Designing a nanobody against N-glycosidase Npun_R5314

Let's begin with the surface our binder covers. It belongs to N-glycosidase Npun_R5314 from Nostoc punctiforme, and it is mostly helical: a patch of leucines among charged and polar side chains, bordered by a loop at the end of the chain.

Here is the target sequence: MTIYFYKVWQPYGCFSNFSPHGIHIQDTYWATVEHYYQAQKFVGSKDAAIIPLIHAAATPEEAAALGRCSTRQLRRDWDLVKTQIMREAVLKKFLTHADIREVLLKTGDELLVENSPTDSFWGCGANKAGLNHLGKTLMSVREEIRNLLSLTGIYE

And here is the starting binder, a nanobody of 121 residues: QVQLQESGGGLVQPGGSLRLSCAASGFTSGYTVMSWVRQAPGEGREWVSFIYQSIDFTYYADSVKGRFTIARDNVKNTLYLLMDSLKSDDTAVYYCAKIEFLPGGRVIVYWGQGTQVTVSS

Here is the predicted structure of the unmutated complex.
């Protein structure tokens, strides 16, 4: 069975990077995974001054708009690190928030797909041929958390 | 290849403190959790604390929460367990363990040799 997710107000909306499940990273609080992900694009770049604006964005939609501006220079290694940066943020999110961790674990071994019509790297894209890297990240995080709990006896 | 060596155990009176160290060597690819596990005589293993190195997420068992602190020193590649307000129930062999999550859902655990902590009046 395949579980499709996309908007925060839809079923499984807590899997979206836009969900209001904040994380602390290096003593900084980020309102959503999306805020953190978009800010990380500029770490060490000449346009790193945008990072505080992304951090302070009132919504993940605003954070995404700031991070997608094509005139700003991304960090040079972005394509090399972006998947790992996303995975670390998603792992932190689901370790931090017990209610959505339970939702994730209850999906068992179901295939998870971000049903994004516009994003073929993180989601399935308009033709459902996208790489679905967010879905893959969620399934990888699901398995890691499941194995950690099984090994340590925590939450069993 | 991966080597873990604990130190800092000993005899201490109730209410006392100890700092355990785990010197780690060897590099592996994968997502890593460093942990402290204890085993009292005649008991099973208890996972007392762990830290996800990449995200600085920490866990403490209820039995030690508020009394023990896990910490790491990335320069020395050393894991610590700071134990305060020790009780007789904390008497155990304490093991450093490295949990490595590998592709395909595989899990590998590397163990140190252990260090004895004895809390007695």
């Amino acid at each position: 069975m395949t579980i499709y997710f996309y908007k925060v107000w839809q079923p499984y909306g807590c899997f979206s990077n836009f969900s209001p499940h904040g994380i602390h990273i290096q003593d900084t609080y980020w309102a959503t995974v999306e805020h953190y992900y978009q800010a990380q694009k500029f770490v060490g770049s000449k346009d790193a001054a945008i990072i505080p604006l992304i951090h302070a964005a009132a919504t993940p939609e605003e954070a995404a708009a700031l991070g997608r501006c094509s005139t700003r220079q991304l960090r040079r290694d972005w394509d090399l690190v972006k998947t790992q940066i996303m995975r670390e943020a998603v792992l932190k999110k689901f370790l931090t928030h017990a209610d959505i961790r339970e939702v994730l674990l209850k999906t068992g071994d179901e295939l998870l797909v971000e049903n994004s019509p516009t994003d073929s790297f993180w989601g399935c894209g308009a033709n459902k041929a996208g790489l679905n890297h967010l879905g893959k990240t969620l399934m990888s995080v699901r398995e890691e958390i499941r194995n950690l709990l099984s090994l340590t006896g925590i939450y069993e | 290849q991966v080597q873990l060596q604990e130190s800092g155990g000993g005899l201490v009176q109730p209410g006392g403190s100890l700092r355990l160290s785990c010197a780690a060597s060897g590099f592996t690819s994968g997502y890593t959790v460093m942990s402290w596990v204890r085993q009292a005589p005649g008991e099973g293993r208890e996972w007392v604390s762990f830290i996800y190195q990449s995200i600085d997420f920490t866990y403490y068992a209820d039995s030690v929460k508020g009394r023990f602190t896990i910490a790491r020193d990335n320069v020395k590649n050393t894991l610590y367990l700071l134990m305060d307000s020790l009780k007789s129930d904390d008497t155990a062999v304490y093991y450093c363990a490295k949990i490595e999550f590998l592709p395909g859902g595989r899990v590998i655990v590397y163990w140190g040799q252990g260090t004895q902590v004895t809390v007695s009046s």

Numbering runs sequentially along each chain, without an antibody scheme. All structures and effects on binding here are computed, and none has been tested experimentally.

At the start, the binder's CDR2 loop lays Phe50, Tyr52, Ile55 and Phe57 across the target's Leu91, Leu95 and Leu148, while its Tyr59 meets target Ile154. CDR3 covers target Asn147 and Leu151, and Tyr31 in CDR1 reaches target Gln84 and Arg87. Each step mutates the best binder so far, which we'll call the working design.

1. We start with S29F+T32S+Q53W+V109I, which is predicted to reduce affinity slightly. Binder positions 29 and 32 in CDR1 and 53 in CDR2 make no lasting target contact before or after, and Ile109 in CDR3 rests on target Leu151 as valine did. The binder's Trp47 and Tyr59 gain hydrogen bonds to the target backbone, but its Tyr31 lets go of target Gln84 and Arg87, which may offset those gains. We keep the starting design.

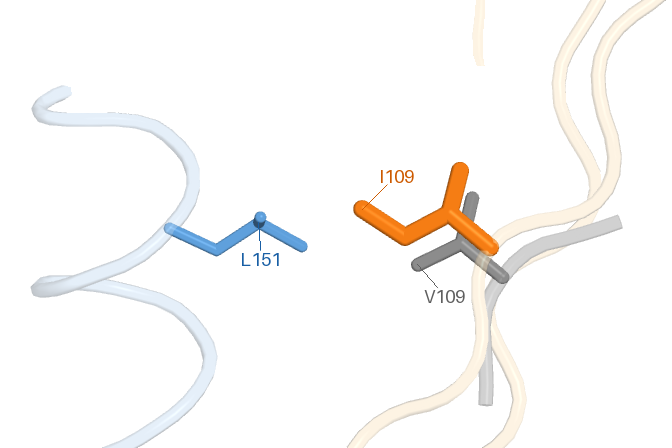
V109I beside target Leu151, with the old side chain in gray, the new one in orange and the target in blue. Dashes in these pictures mark polar contacts in a single prediction; only those that persist from model to model count as bonds in the text.

2. In the T32N+E100Q+V107I+V109I variant, the modeled bond with the target is weaker than in the working design. Binder positions 32 and 100 stay off the interface, and the new CDR3 isoleucines meet the same target residues as the valines, Asn147 and Leu151. The binder's Phe101 loses its contact with target Asn147, so the added bulk may disturb the loop, though we can't blame any single mutation. None is kept.

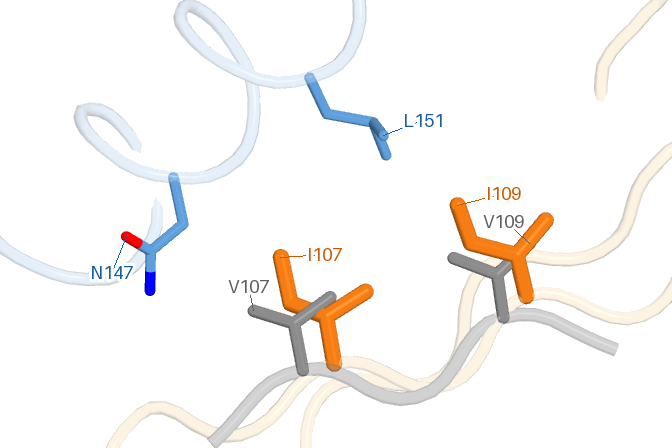
V107I+V109I with target Asn147 and Leu151.

3. Predicted binding strength for Y59M seems level with the working design. The CDR2 tyrosine lay against target Ile154, whereas the flexible methionine only grazes target Leu95 and Arg101. Meanwhile, binder Tyr31 trades target Gln84 and Arg87 for a hydrogen bond to Glu144. Gains and losses may be cancelling, and the working design stands.

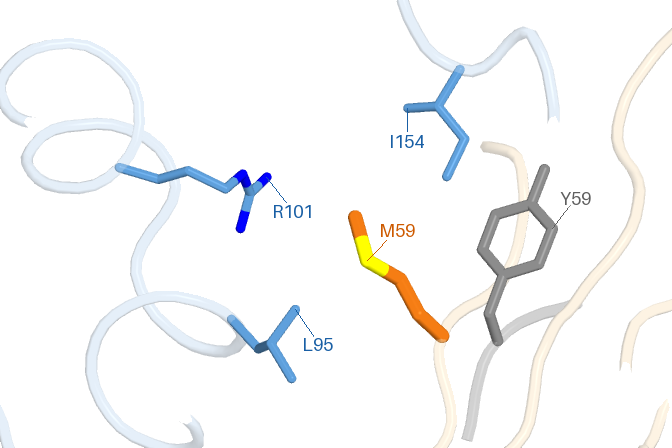
Y59M with target Leu95, Arg101 and Ile154.

4. For Y31Q+F50M+Y59Q+V107W, the prediction is a large loss of affinity. The binder can no longer be placed reliably on the target, so we have no new contacts to read. In CDR1 and CDR2 it gives up aromatic rings that touched target Arg87, Leu148 and Ile154, while CDR3 gains bulk where it met target Asn147. Replacing so much rigid surface with flexible side chains plausibly spoils the fit, and we discard the set.

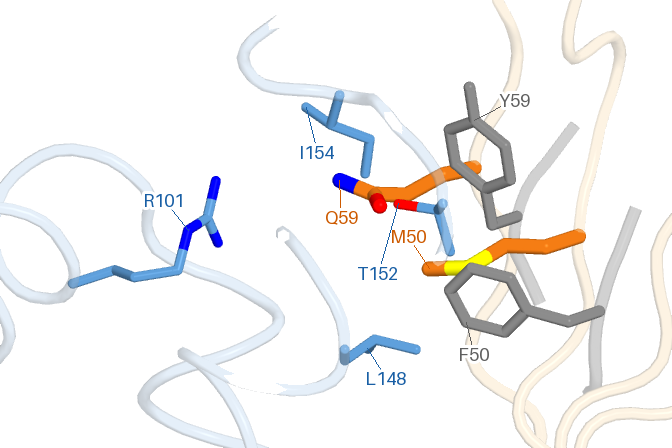
F50M+Y59Q with target Arg101, Leu148, Thr152 and Ile154.

5. The Y52M variant is expected to bind less avidly than the working design. This lone CDR2 mutation gives us a clean comparison. The tyrosine spans target Leu91, Leu95 and Leu148 and hydrogen-bonds to Glu144, while methionine retains only Leu95. Binder Tyr31 picks up target Leu91 and Glu144, apparently without making up the loss. A broad ring with a polar tip seems well suited to leucines bordered by a carboxylate, so the tyrosine stays.

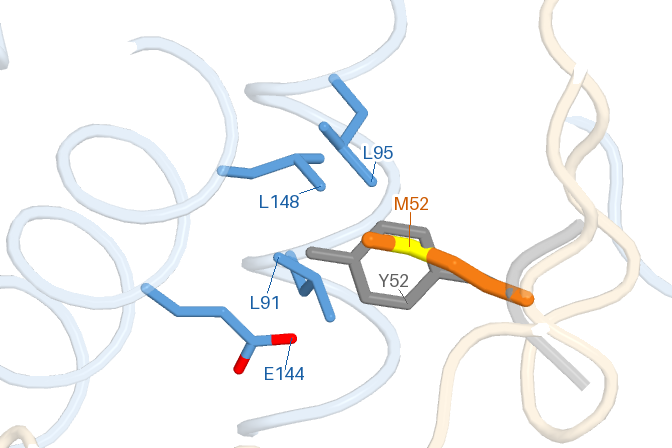
Y52M with target Leu91, Leu95, Glu144 and Leu148.

6. In the modeled complex, S29F+T32S+L102F+V109I is an affinity-reducing change. Neither the CDR1 positions nor position 102 in CDR3 engages the target steadily, and binder Ile109 keeps the contact with target Leu151. Despite new hydrogen bonds elsewhere, the binder's Trp47 comes off target Leu151 and its Tyr31 leaves target Gln84 and Arg87. The cost may therefore be indirect, and we leave these mutations behind.

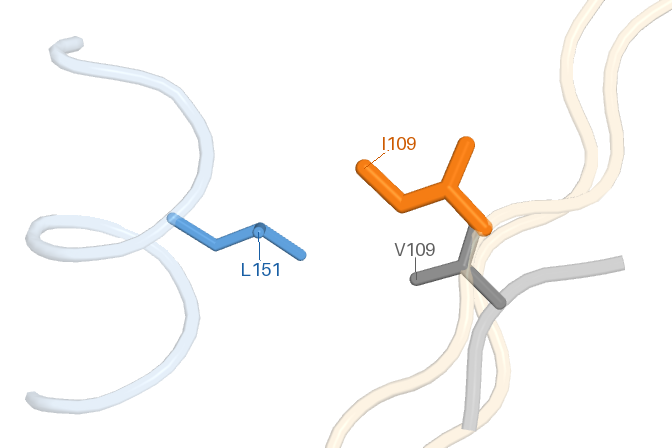
V109I next to target Leu151.

7. With Y31N+F57V+Y59W, the computed bond is about as strong as in the working design. In CDR2, the smaller Val57 still reaches target Lys92 and Leu95, and Trp59 still covers target Ile154. Binder Asn31 gives up the tyrosine's partners and hydrogen-bonds to target Glu144, while binder Tyr52 loses its hold on that glutamate. It looks like an even exchange, and nothing is carried forward.

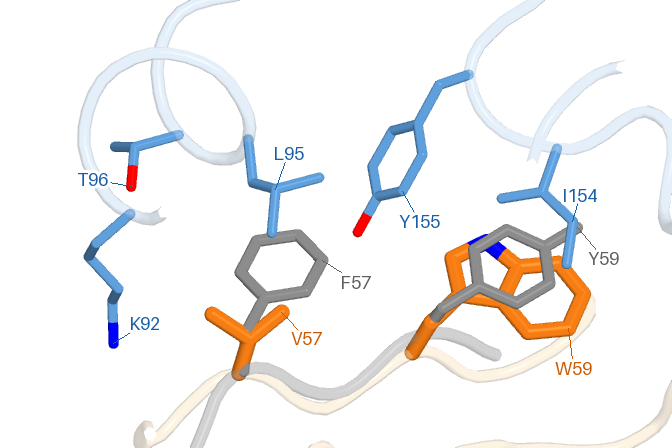
F57V+Y59W with target Lys92, Leu95, Thr96, Ile154 and Tyr155.

8. For S54R+V107W, predicted binding strength is higher than for the working design. In CDR2, Ser54 hardly reached target Glu88, but the long, positive arginine forms a salt bridge with it. In CDR3, tryptophan keeps the valine's contact with target Asn147 and extends onto Leu151. Charge pairing and wider nonpolar coverage could each help, and we can't separate them here. Both mutations enter the working design.

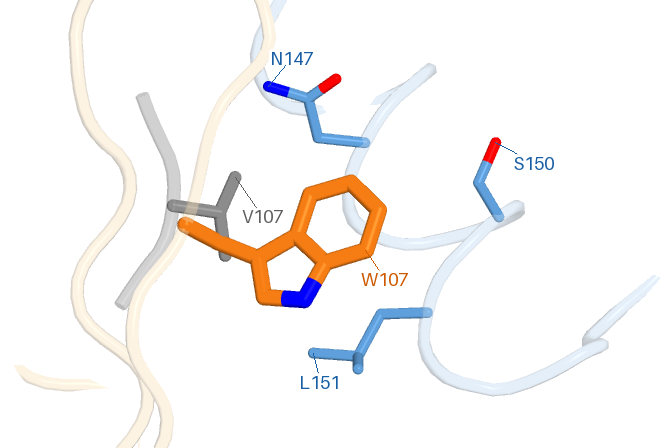
V107W with target Asn147, Ser150 and Leu151.

9. The prediction for Y31W+F57Y is reduced affinity. Trp31 in CDR1 touches the same target residues as the tyrosine it replaces, now Gln84, Arg87, Glu88 and Leu91. Tyr57 in CDR2 keeps target Lys92 and Leu95 and adds hydrogen bonds to the target's Leu95 backbone and Tyr155. These contacts don't explain the loss, although burying a hydroxyl does cost it its bonds to water. We keep neither mutation.

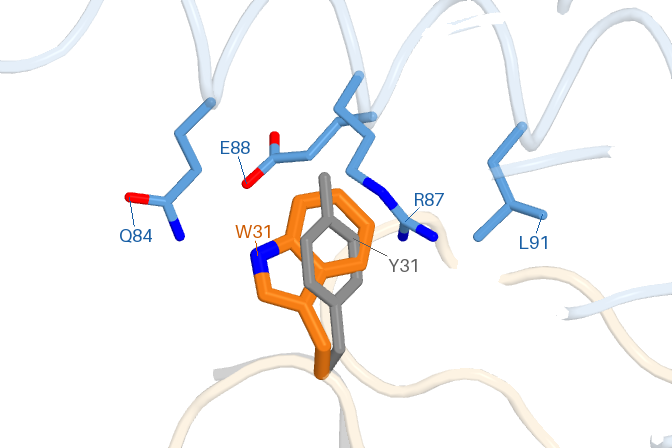
Y31W with target Gln84, Arg87, Glu88 and Leu91.

10. The Y59M+G105S variant is expected to bind about as well as the working design. Binder Met59 meets target Leu149 instead of Ile154, and Ser105 in CDR3 hydrogen-bonds to target Glu143, which glycine reached through its backbone. The whole binder also shifts, bringing its Ser35 to target Tyr155 and taking its Trp47 off target Leu151. That rearrangement obscures what either mutation does alone, and the working design is unchanged.

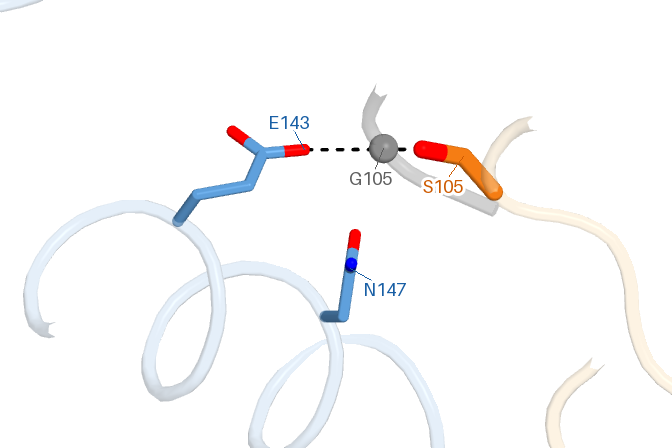
G105S with target Glu143 and Asn147.

11. For the binder in complex with the target, Y31S+R54S+G105S+W107V is predicted to enhance affinity. Binder positions 54 and 107 return to their starting residues, giving up the salt bridge to target Glu88 and the tryptophan's reach to target Leu151. Binder Ser31 exchanges the tyrosine's broad packing for a hydrogen bond to target Glu144. Binder Ser105 bonds to target Glu143 and, through its backbone, to Asn147. Small hydroxyl side chains may suit these neighboring glutamates, though neither serine earns the credit alone. This becomes the working design, differing from the start only by Y31S+G105S.

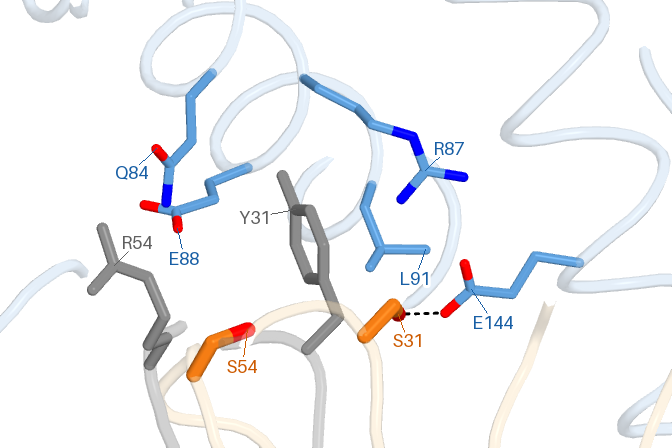
Y31S+R54S with target Gln84, Arg87, Glu88, Leu91 and Glu144.

12. In the T32S+Y59M variant, the modeled bond is about as strong as in the working design. Binder position 32 remains off the interface, while Met59 stretches along target Ile154, Tyr155 and Glu156, where tyrosine met only Ile154. However, the binder's Ile55, Phe57 and Phe101 lose contact with target Glu88, Lys92 and Asn147, respectively. Gains on the terminal loop may be paid for on the helices, and we don't adopt the pair.

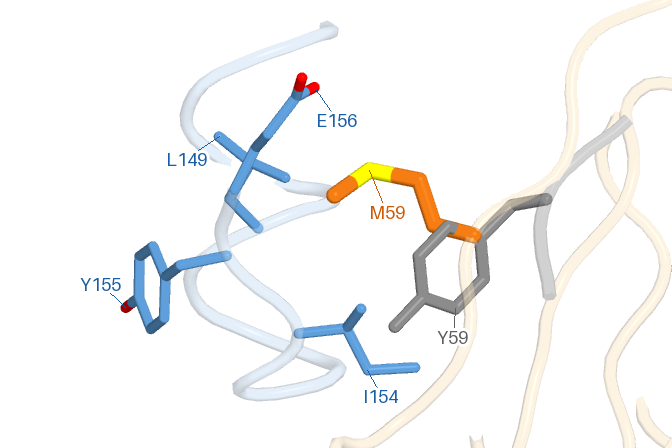
Y59M with target Leu149, Ile154, Tyr155 and Glu156.

13. Computed binding strength for S29F+T32S+Y59M seems slightly higher than for the working design. Binder Met59 again lies along the target's terminal loop. The binder's Tyr52 regains packing against target Glu144 and its Ile55 regains a backbone hydrogen bond to target Lys92, although its Ser31 loses the bond to Glu144. Only S29F distinguishes this from the previous step, and Phe29 has no stable target contact, so it may act through the shape of CDR1. We carry all three mutations forward.

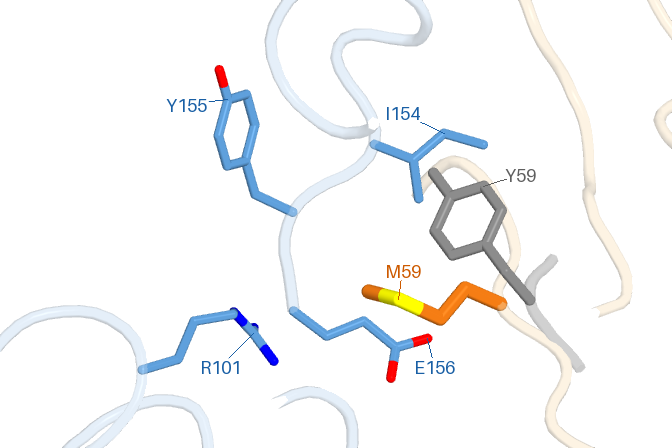
Y59M with target Arg101, Ile154, Tyr155 and Glu156.

14. For Q53I, the prediction is enhanced affinity. Neither glutamine nor isoleucine at this CDR2 position touches the target consistently, so the contacts offer no explanation. A branched, nonpolar side chain might steady the loop beside binder Tyr52, but that is conjecture. Ile53 joins the working design.

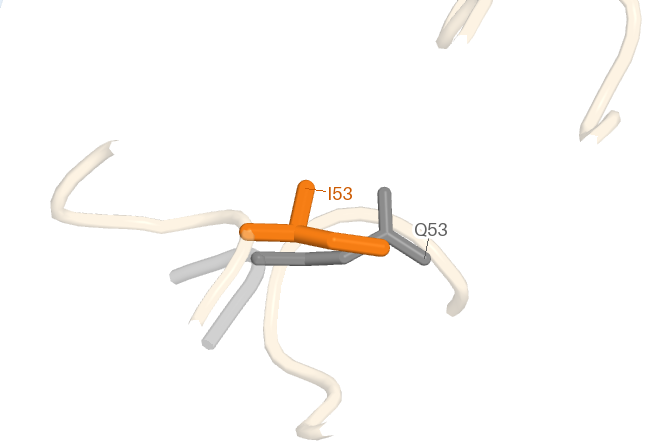
Q53I, with no target residue near enough to be drawn.

15. The F50M+Y52F+F57Y+M59R variant is expected to bind far less avidly than the working design. No dependable arrangement of the complex emerges, so we can reason only from the old contacts. These CDR2 residues covered the target's leucine patch and terminal loop. The mutations remove a ring at position 50, delete the hydroxyl at 52 that could bond to target Glu144, and add polarity at 57 and charge at 59. Together they probably disrupt the central contact surface, and we keep none.

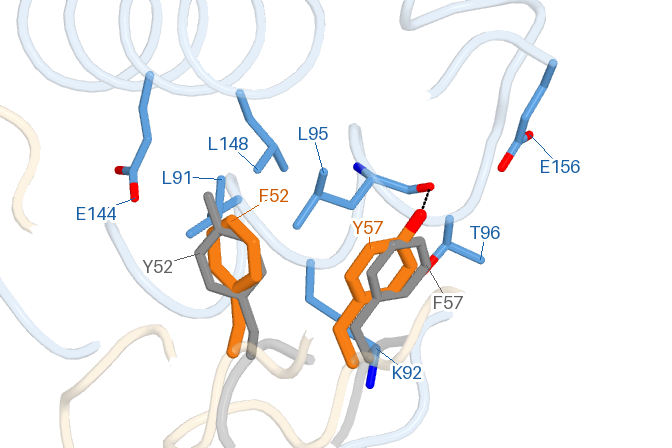
Y52F+F57Y with target Leu91, Lys92, Leu95, Thr96, Glu144, Leu148 and Glu156.

16. In the modeled complex, V107Q is an affinity-neutral change. The CDR3 valine sat against target Asn147, while glutamine only brushes Asn147 and Leu151. The backbones of binder Gly104 and Ser105 gain hydrogen bonds to target Glu143, perhaps compensating for the looser packing. Valine stays.

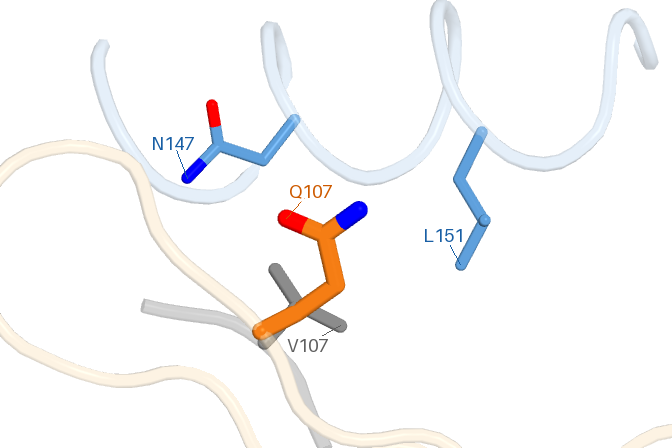
V107Q with target Asn147 and Leu151.

The best design overall is therefore the one from step 14. It carries S29F+Y31S+T32S+Q53I+Y59M+G105S and is predicted to bind far better than the start.

Here is its sequence: QVQLQESGGGLVQPGGSLRLSCAASGFTFGSSVMSWVRQAPGEGREWVSFIYISIDFTMYADSVKGRFTIARDNVKNTLYLLMDSLKSDDTAVYYCAKIEFLPGSRVIVYWGQGTQVTVSS

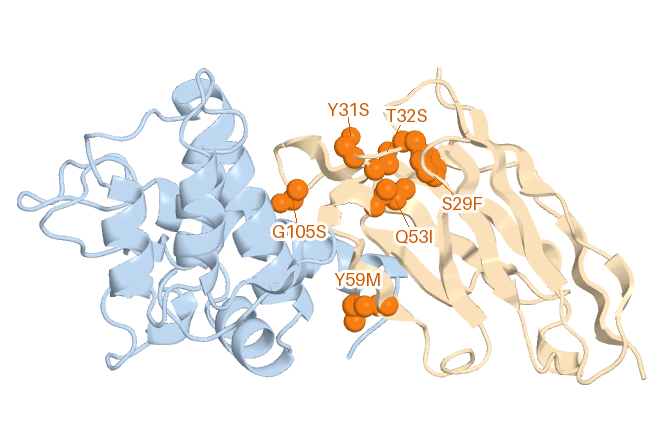
The whole final complex, with the target in pale blue, the binder in pale orange and the side chains that differ from the start as orange spheres.

So what does this target want from a binder? The predictions favor a nonpolar CDR2 face, with Phe50, Tyr52, Ile55 and Phe57 covering the target's Leu91, Lys92, Leu95 and Leu148. The clearest case is binder Tyr52, which supplies both a ring for the leucines and a hydroxyl for target Glu144. Alongside, the binder's Trp47, Ile99 and Val109 surround target Leu151, and its Phe101 covers target Glu144, Asn147 and Leu148.

Around that center, the predictions favor serines at binder positions 31 and 105 as a pair, with Ser105 bonding to target Glu143. The target's terminal loop accepts methionine or an aromatic ring at binder position 59, and its Glu156 forms a salt bridge with framework Lys65. Binder position 107 is fairly tolerant. Away from direct contact, isoleucine is favored at binder position 53 and, more tentatively, phenylalanine at 29.

The predictions argue against methionine at binder position 52 and against replacing Phe50 together with several other interface residues. They also disfavor Y31W+F57Y and every set containing V109I, though that mutation is never tried alone. Above all, they favor preserving the aromatic cover over the target's leucines, and they give no assurance that an extra hydrogen bond will improve a design.